# Side-chain changes in a minibinder against an archaeal DUF116 protein

The target is a DUF116 domain-containing protein from Archaea. Its site is a largely helical surface, with some loops, that mixes hydrophobic and charged side chains. Nothing here has been tested at the bench: all structures and binding effects are computed.

Target sequence: MSSTSKIKEYIAILADKTTHLDVAKTTQAIAKKFGLSDRLVNYTHIELRNKMNEFGYRRIPFKDRALFIPHCLKNSAKCKAPYGDEGLECQRCGKCQITDLIGLAKEIGYGYVFVCPGGSMVQKLVQKYKPKAVLGVCCYDEANMGFEKFYGTQIAPQAALLLYDGCKDTKANLIEVREKMMLIDKN

Starting binder, 68 residues: NFFERLFNSPNPRARYVAALALGVVDILSLIDPDVDPEEIFELLEEMYEEIGPEEFFEIIQELLERLQ

This is the structural model for those sequences.
Amino acid sequence: MSSTSKIKEYIAILADKTTHLDVAKTTQAIAKKFGLSDRLVNYTHIELRNKMNEFGYRRIPFKDRALFIPHCLKNSAKCKAPYGDEGLECQRCGKCQITDLIGLAKEIGYGYVFVCPGGSMVQKLVQKYKPKAVLGVCCYDEANMGFEKFYGTQIAPQAALLLYDGCKDTKANLIEVREKMMLIDKN
Amino acid sequence: NFFERLFNSPNPRARYVAALALGVVDILSLIDPDVDPEEIFELLEEMYEEIGPEEFFEIIQELLERLQ
């Protein structure tokens, strides 16, 4: 029997069981036993939360979605973009990934794109524009808080984790972000 | 661990695969305490080697959707 067939058999046996899943605590215990890094643990936790919200997210047309870009991606030494009432007003100079993310969002057709200094502005903009889905490029703690704040609302959340923790000059994996941006139900 | 090494790959699909594999181990271990996590990691590694990262990703995603 192939490994694929064995895995499918395990999942089929479990389909009849009902349980409340506390994945974060279980992941930590397994990571400790097998010597897995905190980076993999945190990434796994966020990707599972993405998966649990993906069905609702895929149903939302791109025009009703918001992309929230963290200002931490800016080139702190060279960025001359001003801050306005709705975040950093990127001038598309090309010295960091913010212009790439804005370009992707426009190409795909996202209805809203903002570059935010923090979560309080994200919440203000969500309240003002009422997108039906949000994708946040952010650190683990911000992603976790975002999933908690959108729980029980009509807004479908997704998160893409930054490659480096910190408050400036960080980076994102643009391929991962693009894949999450493009998640949509086919006709 | 194979999936820790896979997570450190520059390939974004490989990183997703590592996370999904750990997620499967977590869910199976939580639901059934008699499951041996080491055996599940070994089966997932064999599956990955047999079918490759893209098909592995698609199958695991489909299976996890059934548990929602």

Each step alters the baseline, the best design so far, and only changes predicted to improve on it are carried forward. The starting binder has no reliably modelled position on the target.

## The N-terminus and helices 2 and 3

Step 1. In simulations of the complex, the N1V variant is predicted to bind less favorably than the baseline. Valine replaces a polar side chain at the binder's N-terminus, but neither version docks convincingly, so contacts cannot explain the loss.

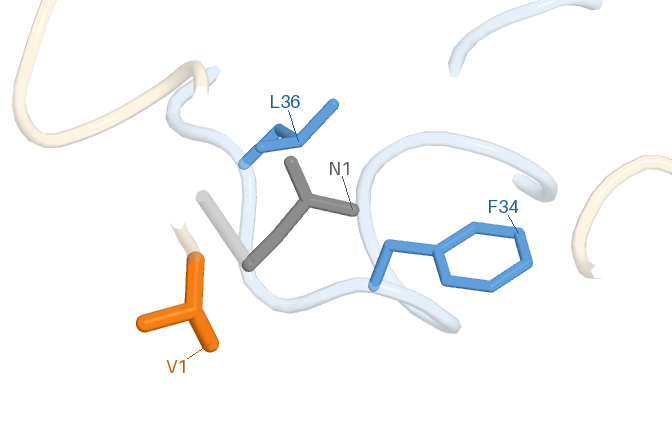
N1V beside target Phe34 and Leu36, with the old side chain in gray, the new one in orange and target residues in blue. Here and below, any dashes link polar atoms that lie close in one sampled model; the text counts only contacts that most of the models share.

Step 2. Swapping in R15L gives a weaker predicted binder. The change removes a positive charge from helix 2. The pose remains uncertain, leaving no structural explanation, and the starting design stays the baseline.

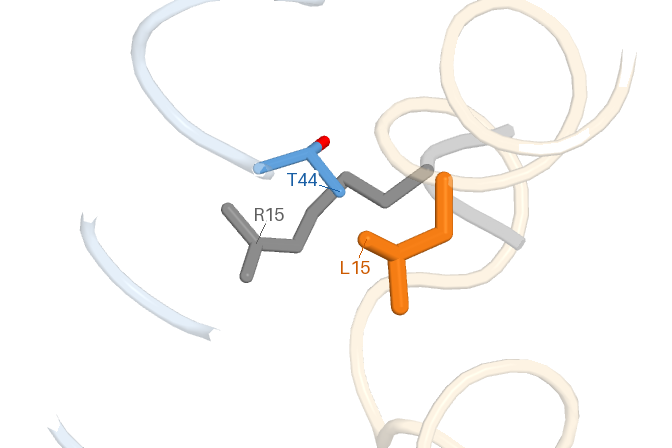
R15L near target Thr44, with the old binder laid onto the new pose.

Step 3. The binder carrying Y16R+P37V is predicted to outperform the baseline, and replaces it. A defined pose now emerges. Binder Arg16, in helix 2, lies against target Tyr43 and forms salt bridges with Glu47 and Glu179, although the like charge of Lys180 is close. Binder Val37, in helix 3, rests on target Phe34. Both charge pairing and hydrophobic contact plausibly help, but their contributions cannot be separated.

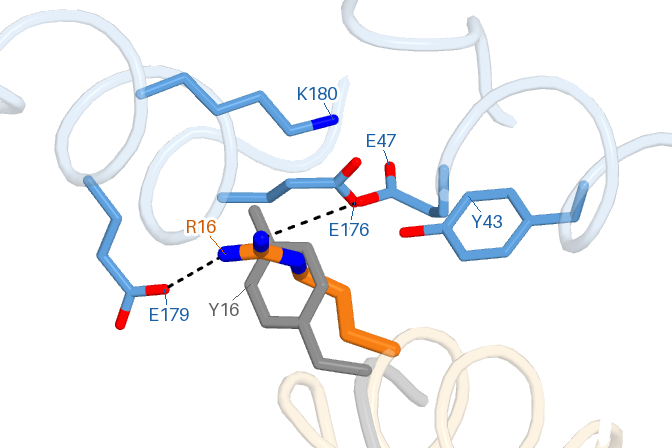
Y16R among target Tyr43, Glu47, Glu176, Glu179 and Lys180.

## The C-terminal helix and tail

Step 4. Variant Q68Y is classed by the prediction as affinity-preserving, and is not retained. The binder's terminal glutamine only grazes target Lys51, Met52 and Phe55, whereas tyrosine settles against Met52. Meanwhile, binder Leu64 loses target Lys51 and binder Leu67 loses target Thr18, which may cancel the gain.

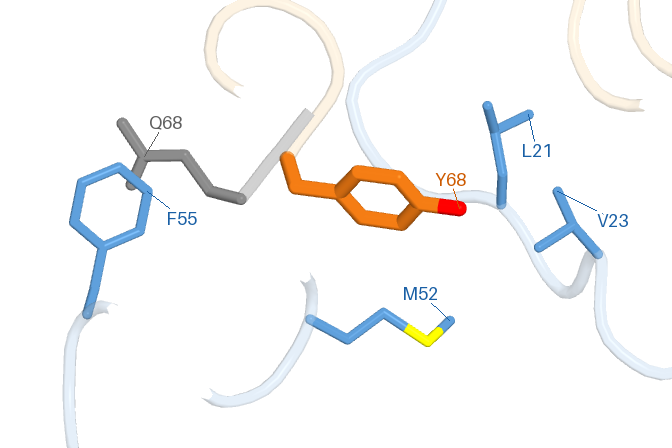
Q68Y with target Leu21, Val23, Met52 and Phe55.

Step 5. The modelled effect of L63Y+E65T on binding is essentially nil, so the baseline stands. In helix 4, binder Leu63 contacts target Lys8 and Ile11; tyrosine shifts this to Ile11 and Leu14. Threonine at 65 gives up the glutamate's salt bridge with target Lys51, but also removes a negative charge near Glu54. Binder Ile27 additionally reaches target Leu14. These gains and losses may balance.

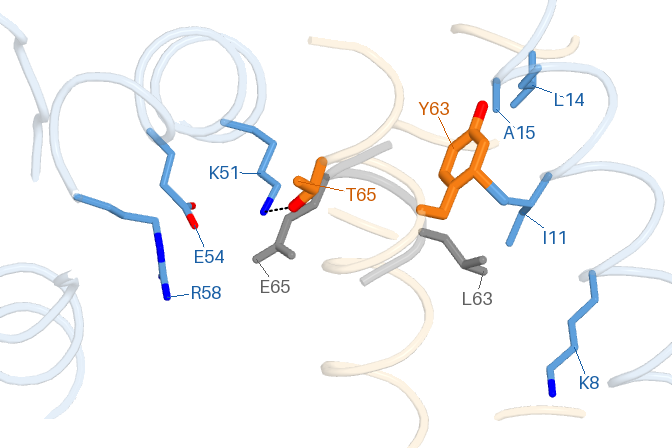
L63Y+E65T with target Lys8, Ile11, Leu14, Lys51 and Glu54.

Step 6. Once L64K is in place, the binder is expected to hold the target more loosely. Binder Leu64, also in helix 4, lies along target Lys51, and with lysine there the pose becomes unreliable. A likely reason is that a nonpolar contact gives way to repulsion between positive charges. Leucine stays.

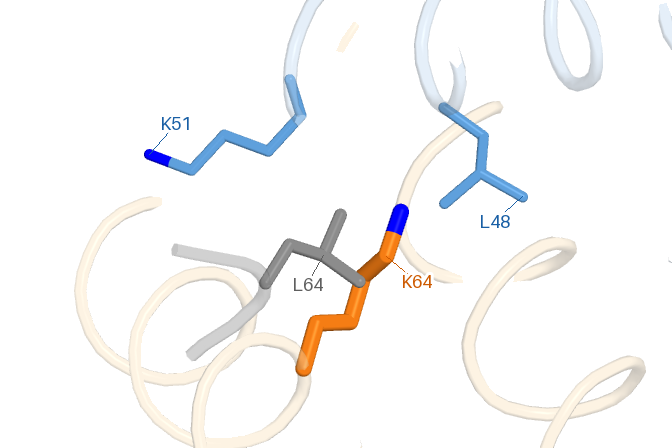
L64K beside target Leu48 and Lys51.

## Across the binder's contact face

Step 7. In simulations, the I31R variant is predicted to bind more favorably than the baseline, and it is carried forward. Binder Ile31, at the end of helix 2, touches target Leu14, Lys17 and Thr18. Arginine instead hydrogen-bonds to the backbone of Leu14 and lies against Thr19. Its long side chain can donate a hydrogen bond where isoleucine cannot, which may account for the gain. Other contacts shift too: binder Leu20 and Ile40 meet target Glu47 and Ile7, respectively, while binder Val25 and Phe41 leave Ile30 and binder Met47 leaves Ile7.

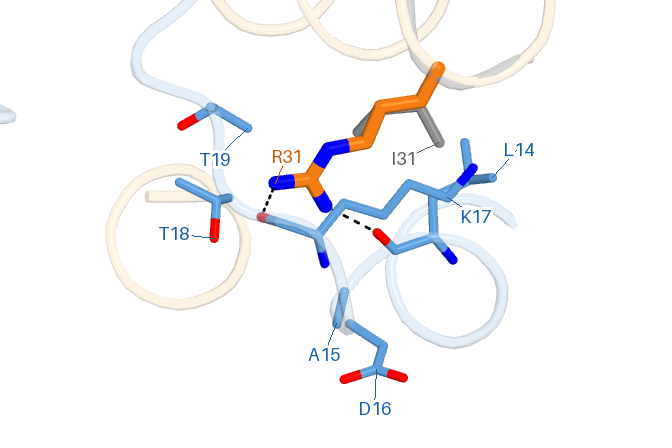
I31R alongside the target segment from Leu14 to Thr19.

Step 8. Introducing F7I weakens predicted binding. Binder Phe7, in helix 1, sits against target Arg39, Leu40 and Tyr43, and the isoleucine variant has no dependable pose. Hydrophobicity alone seems insufficient here; the broad aromatic ring probably covers this patch better than a smaller branched group. Phenylalanine stays.

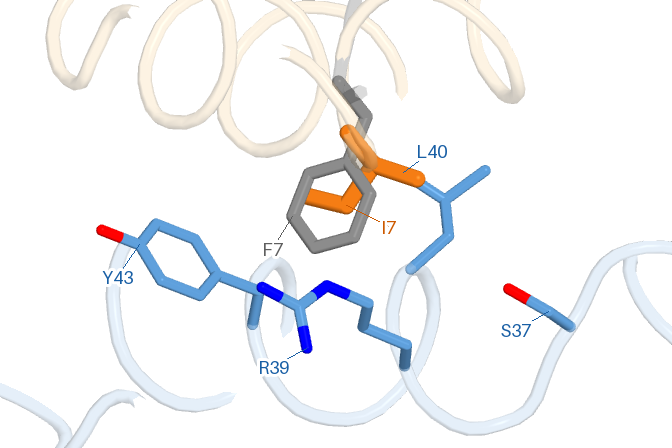
F7I with target Ser37, Arg39, Leu40 and Tyr43.

Step 9. With P12A+E50W, the binder is predicted to underperform the baseline. Binder Pro12, in the loop before helix 2, rests on target Ile175, whereas alanine merely brushes Asn173. In helix 3, binder Glu50 lightly touches target Ser2, Ser3 and Thr4, and tryptophan finds no lasting partner. Binder Arg31 also loses target Thr19. Either change could be responsible, and both are discarded.

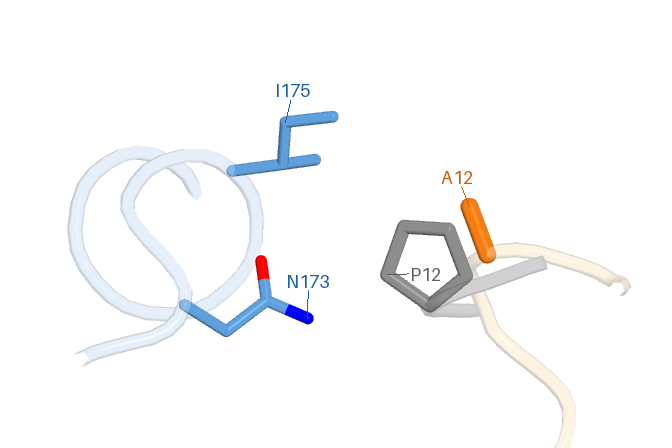
P12A near target Asn173 and Ile175.

Step 10. Variant R16A is predicted to be affinity-lowering. In the current baseline, binder Arg16 lies against target Glu47 and forms a salt bridge with it; alanine only skims Tyr43. Binder Arg15 and Leu20 lose their contacts with target Tyr43 and Glu47, and new contacts with Ile30 and Lys51 apparently do not compensate. This single change supports keeping a long, positive side chain at 16.

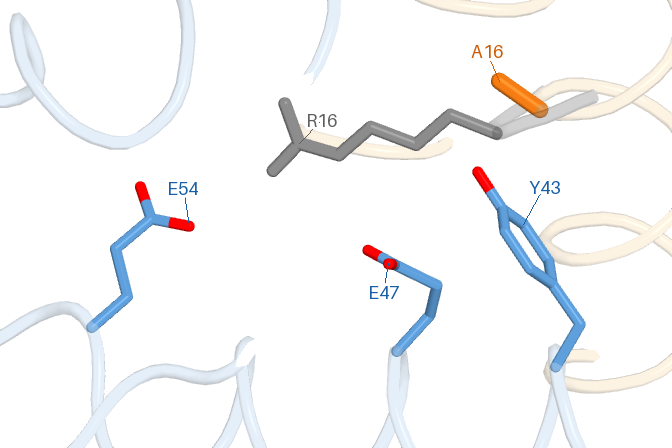
R16A with target Tyr43, Glu47 and Glu54.

Step 11. What E50W+L67S does to computed binding is reduce it greatly, and the pair is dropped. Binder Leu67, in helix 4, covers target Ile11, while Glu50 lightly touches the target's N-terminus. The variant no longer docks reliably. Small, polar serine is probably a poor partner for Ile11, but tryptophan at 50 appears in both this step and step 9, so neither change can be blamed alone.

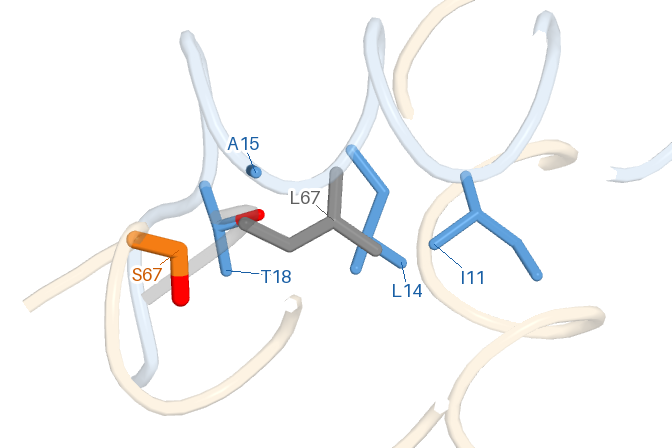
L67S with target Ile11, Leu14, Ala15 and Thr18.

## Helix 2 and accompanying positions

Step 12. With L28E installed, the binder is modelled to bind more loosely. Binder Leu28, in helix 2, sits on target Ile11 and Leu14, whereas glutamate makes only glancing contact with Tyr10 and Leu14. A carboxylate is probably ill suited to this hydrophobic patch. The binder gains contacts with target Thr27 and Ile30 but loses others with Tyr43 and Glu47. The baseline is unchanged.

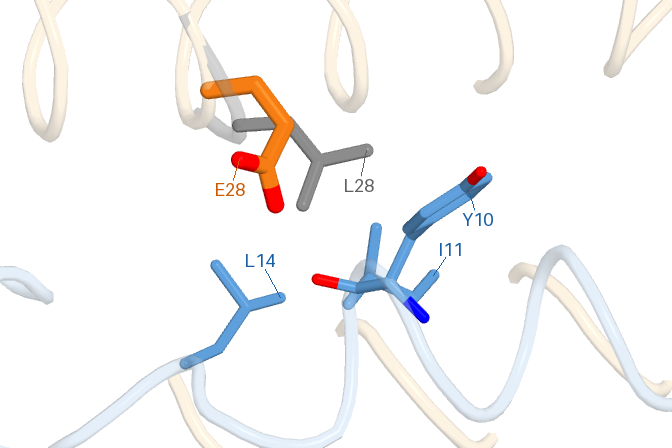
L28E facing target Tyr10, Ile11 and Leu14.

Step 13. In the simulated complex, the L28V variant is expected to bind more favorably, making it the new baseline. Valine keeps target Leu14 and trades Ile11 for Tyr10. Binder Phe41, Leu63 and Gln68 gain contacts with target Ile30, Ile7 and Lys51, respectively, while binder Ala19 and Leu20 leave Glu47 and binder Ile40 leaves Ile7. Together with the glutamate result, this suggests that position 28 should stay nonpolar, with a smaller group letting the helices seat better.

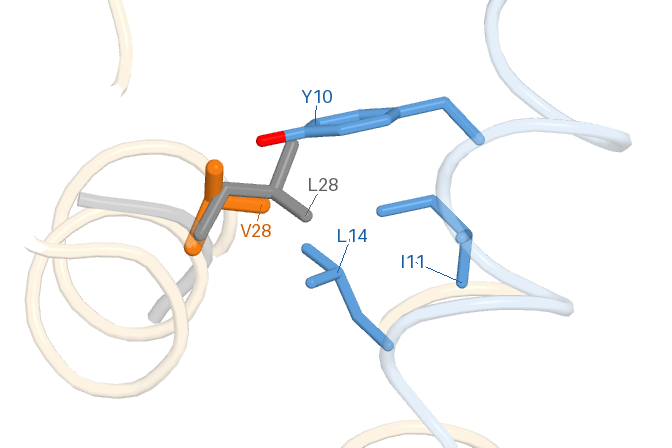
L28V facing target Tyr10, Ile11 and Leu14.

Step 14. Swapping in A19I+E50S yields a far weaker predicted binder, and neither change is kept. Binder Ala19, in helix 2, nestles against target Tyr43 and Thr44, with a backbone hydrogen bond to Thr44. Isoleucine extends to Glu47 but loses that bond. Binder Glu50 now hydrogen-bonds to the side chain and backbone of target Ser3, which the shorter serine fails to do. Despite some new contacts elsewhere, binder Pro12 loses target Asn173 and Ile175, and binder Arg13 loses its salt bridge with Glu179. Extra bulk at 19 may displace this region, though the loss at 50 could also matter.

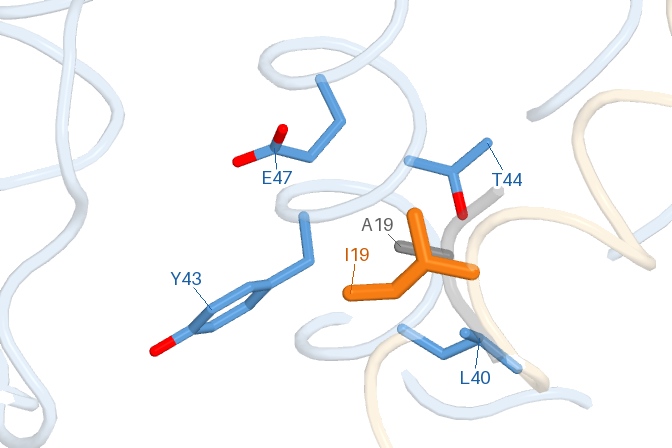
A19I against target Leu40, Tyr43, Thr44 and Glu47.

Step 15. The binder carrying L30A+E65D outperforms the baseline in predicted binding, and both changes are retained. Binder Leu30, in helix 2, contacts target Thr19, Leu21, Val23 and Thr26; alanine keeps only Leu21 and Val23. In helix 4, Glu65 has no persistent partner in this baseline, whereas aspartate forms a salt bridge with target Lys51. Binder Gln61 and Gln68 lose their contacts with that lysine. The salt bridge or reduced bulk at 30 could explain the gain; neither is tested alone.

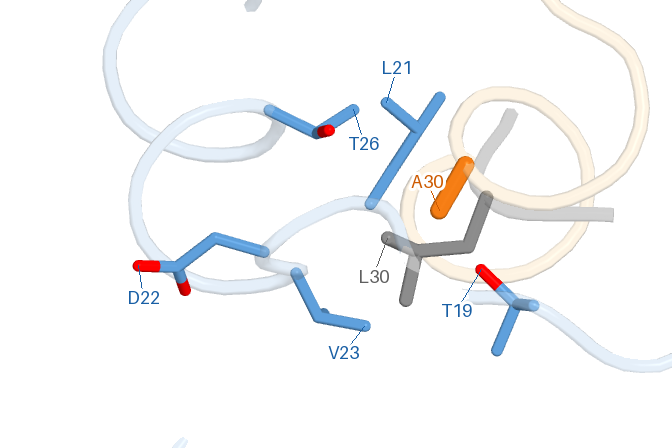
L30A with target Thr19, Leu21, Asp22, Val23 and Thr26.

## The complete interface

The best design carries Y16R+L28V+L30A+I31R+P37V+E65D. It is predicted to bind far better than the starting design, with a confidently modelled interface.

Final sequence: NFFERLFNSPNPRARRVAALALGVVDIVSARDPDVDVEEIFELLEEMYEEIGPEEFFEIIQELLDRLQ

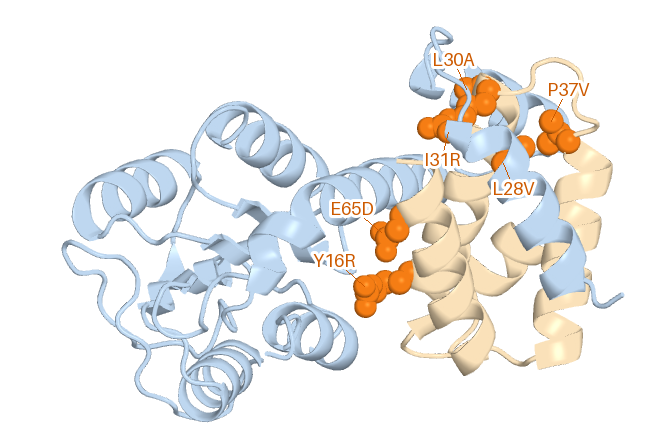
The final complex, with the target in pale blue, the binder in pale orange and side chains that differ from the start as orange spheres.

The predictions favor nonpolar coverage of the target's hydrophobic patches: binder Phe7 on Leu40 and Tyr43, a compact Val28 on Tyr10 and Leu14, and Leu64 on Leu48. The final model also places binder Val37 and Phe41 on target Ile30 and Phe34, and binder Leu63 and Leu67 on Ile11.

Around these patches, they favor matched charges and hydrogen bonds. Binder Arg13, Arg15 and Arg16 face target Glu176 and Glu179, while binder Arg31 reaches the backbone of Leu14 and Ala15. Binder Asp65 pairs with target Lys51, and Glu50 with Ser3. Alanine at 19 and 30 and proline at 12 fit the model, although the evidence for these, as for positions 37, 50, 65 and 67, comes from paired changes.

The predictions argue against negative charge at binder position 28, positive charge at 64, trimming Arg16 to alanine and replacing the ring at 7 with isoleucine. Less certainly, they disfavor bulk at 19, tryptophan or serine at 50, and a small polar residue at 67.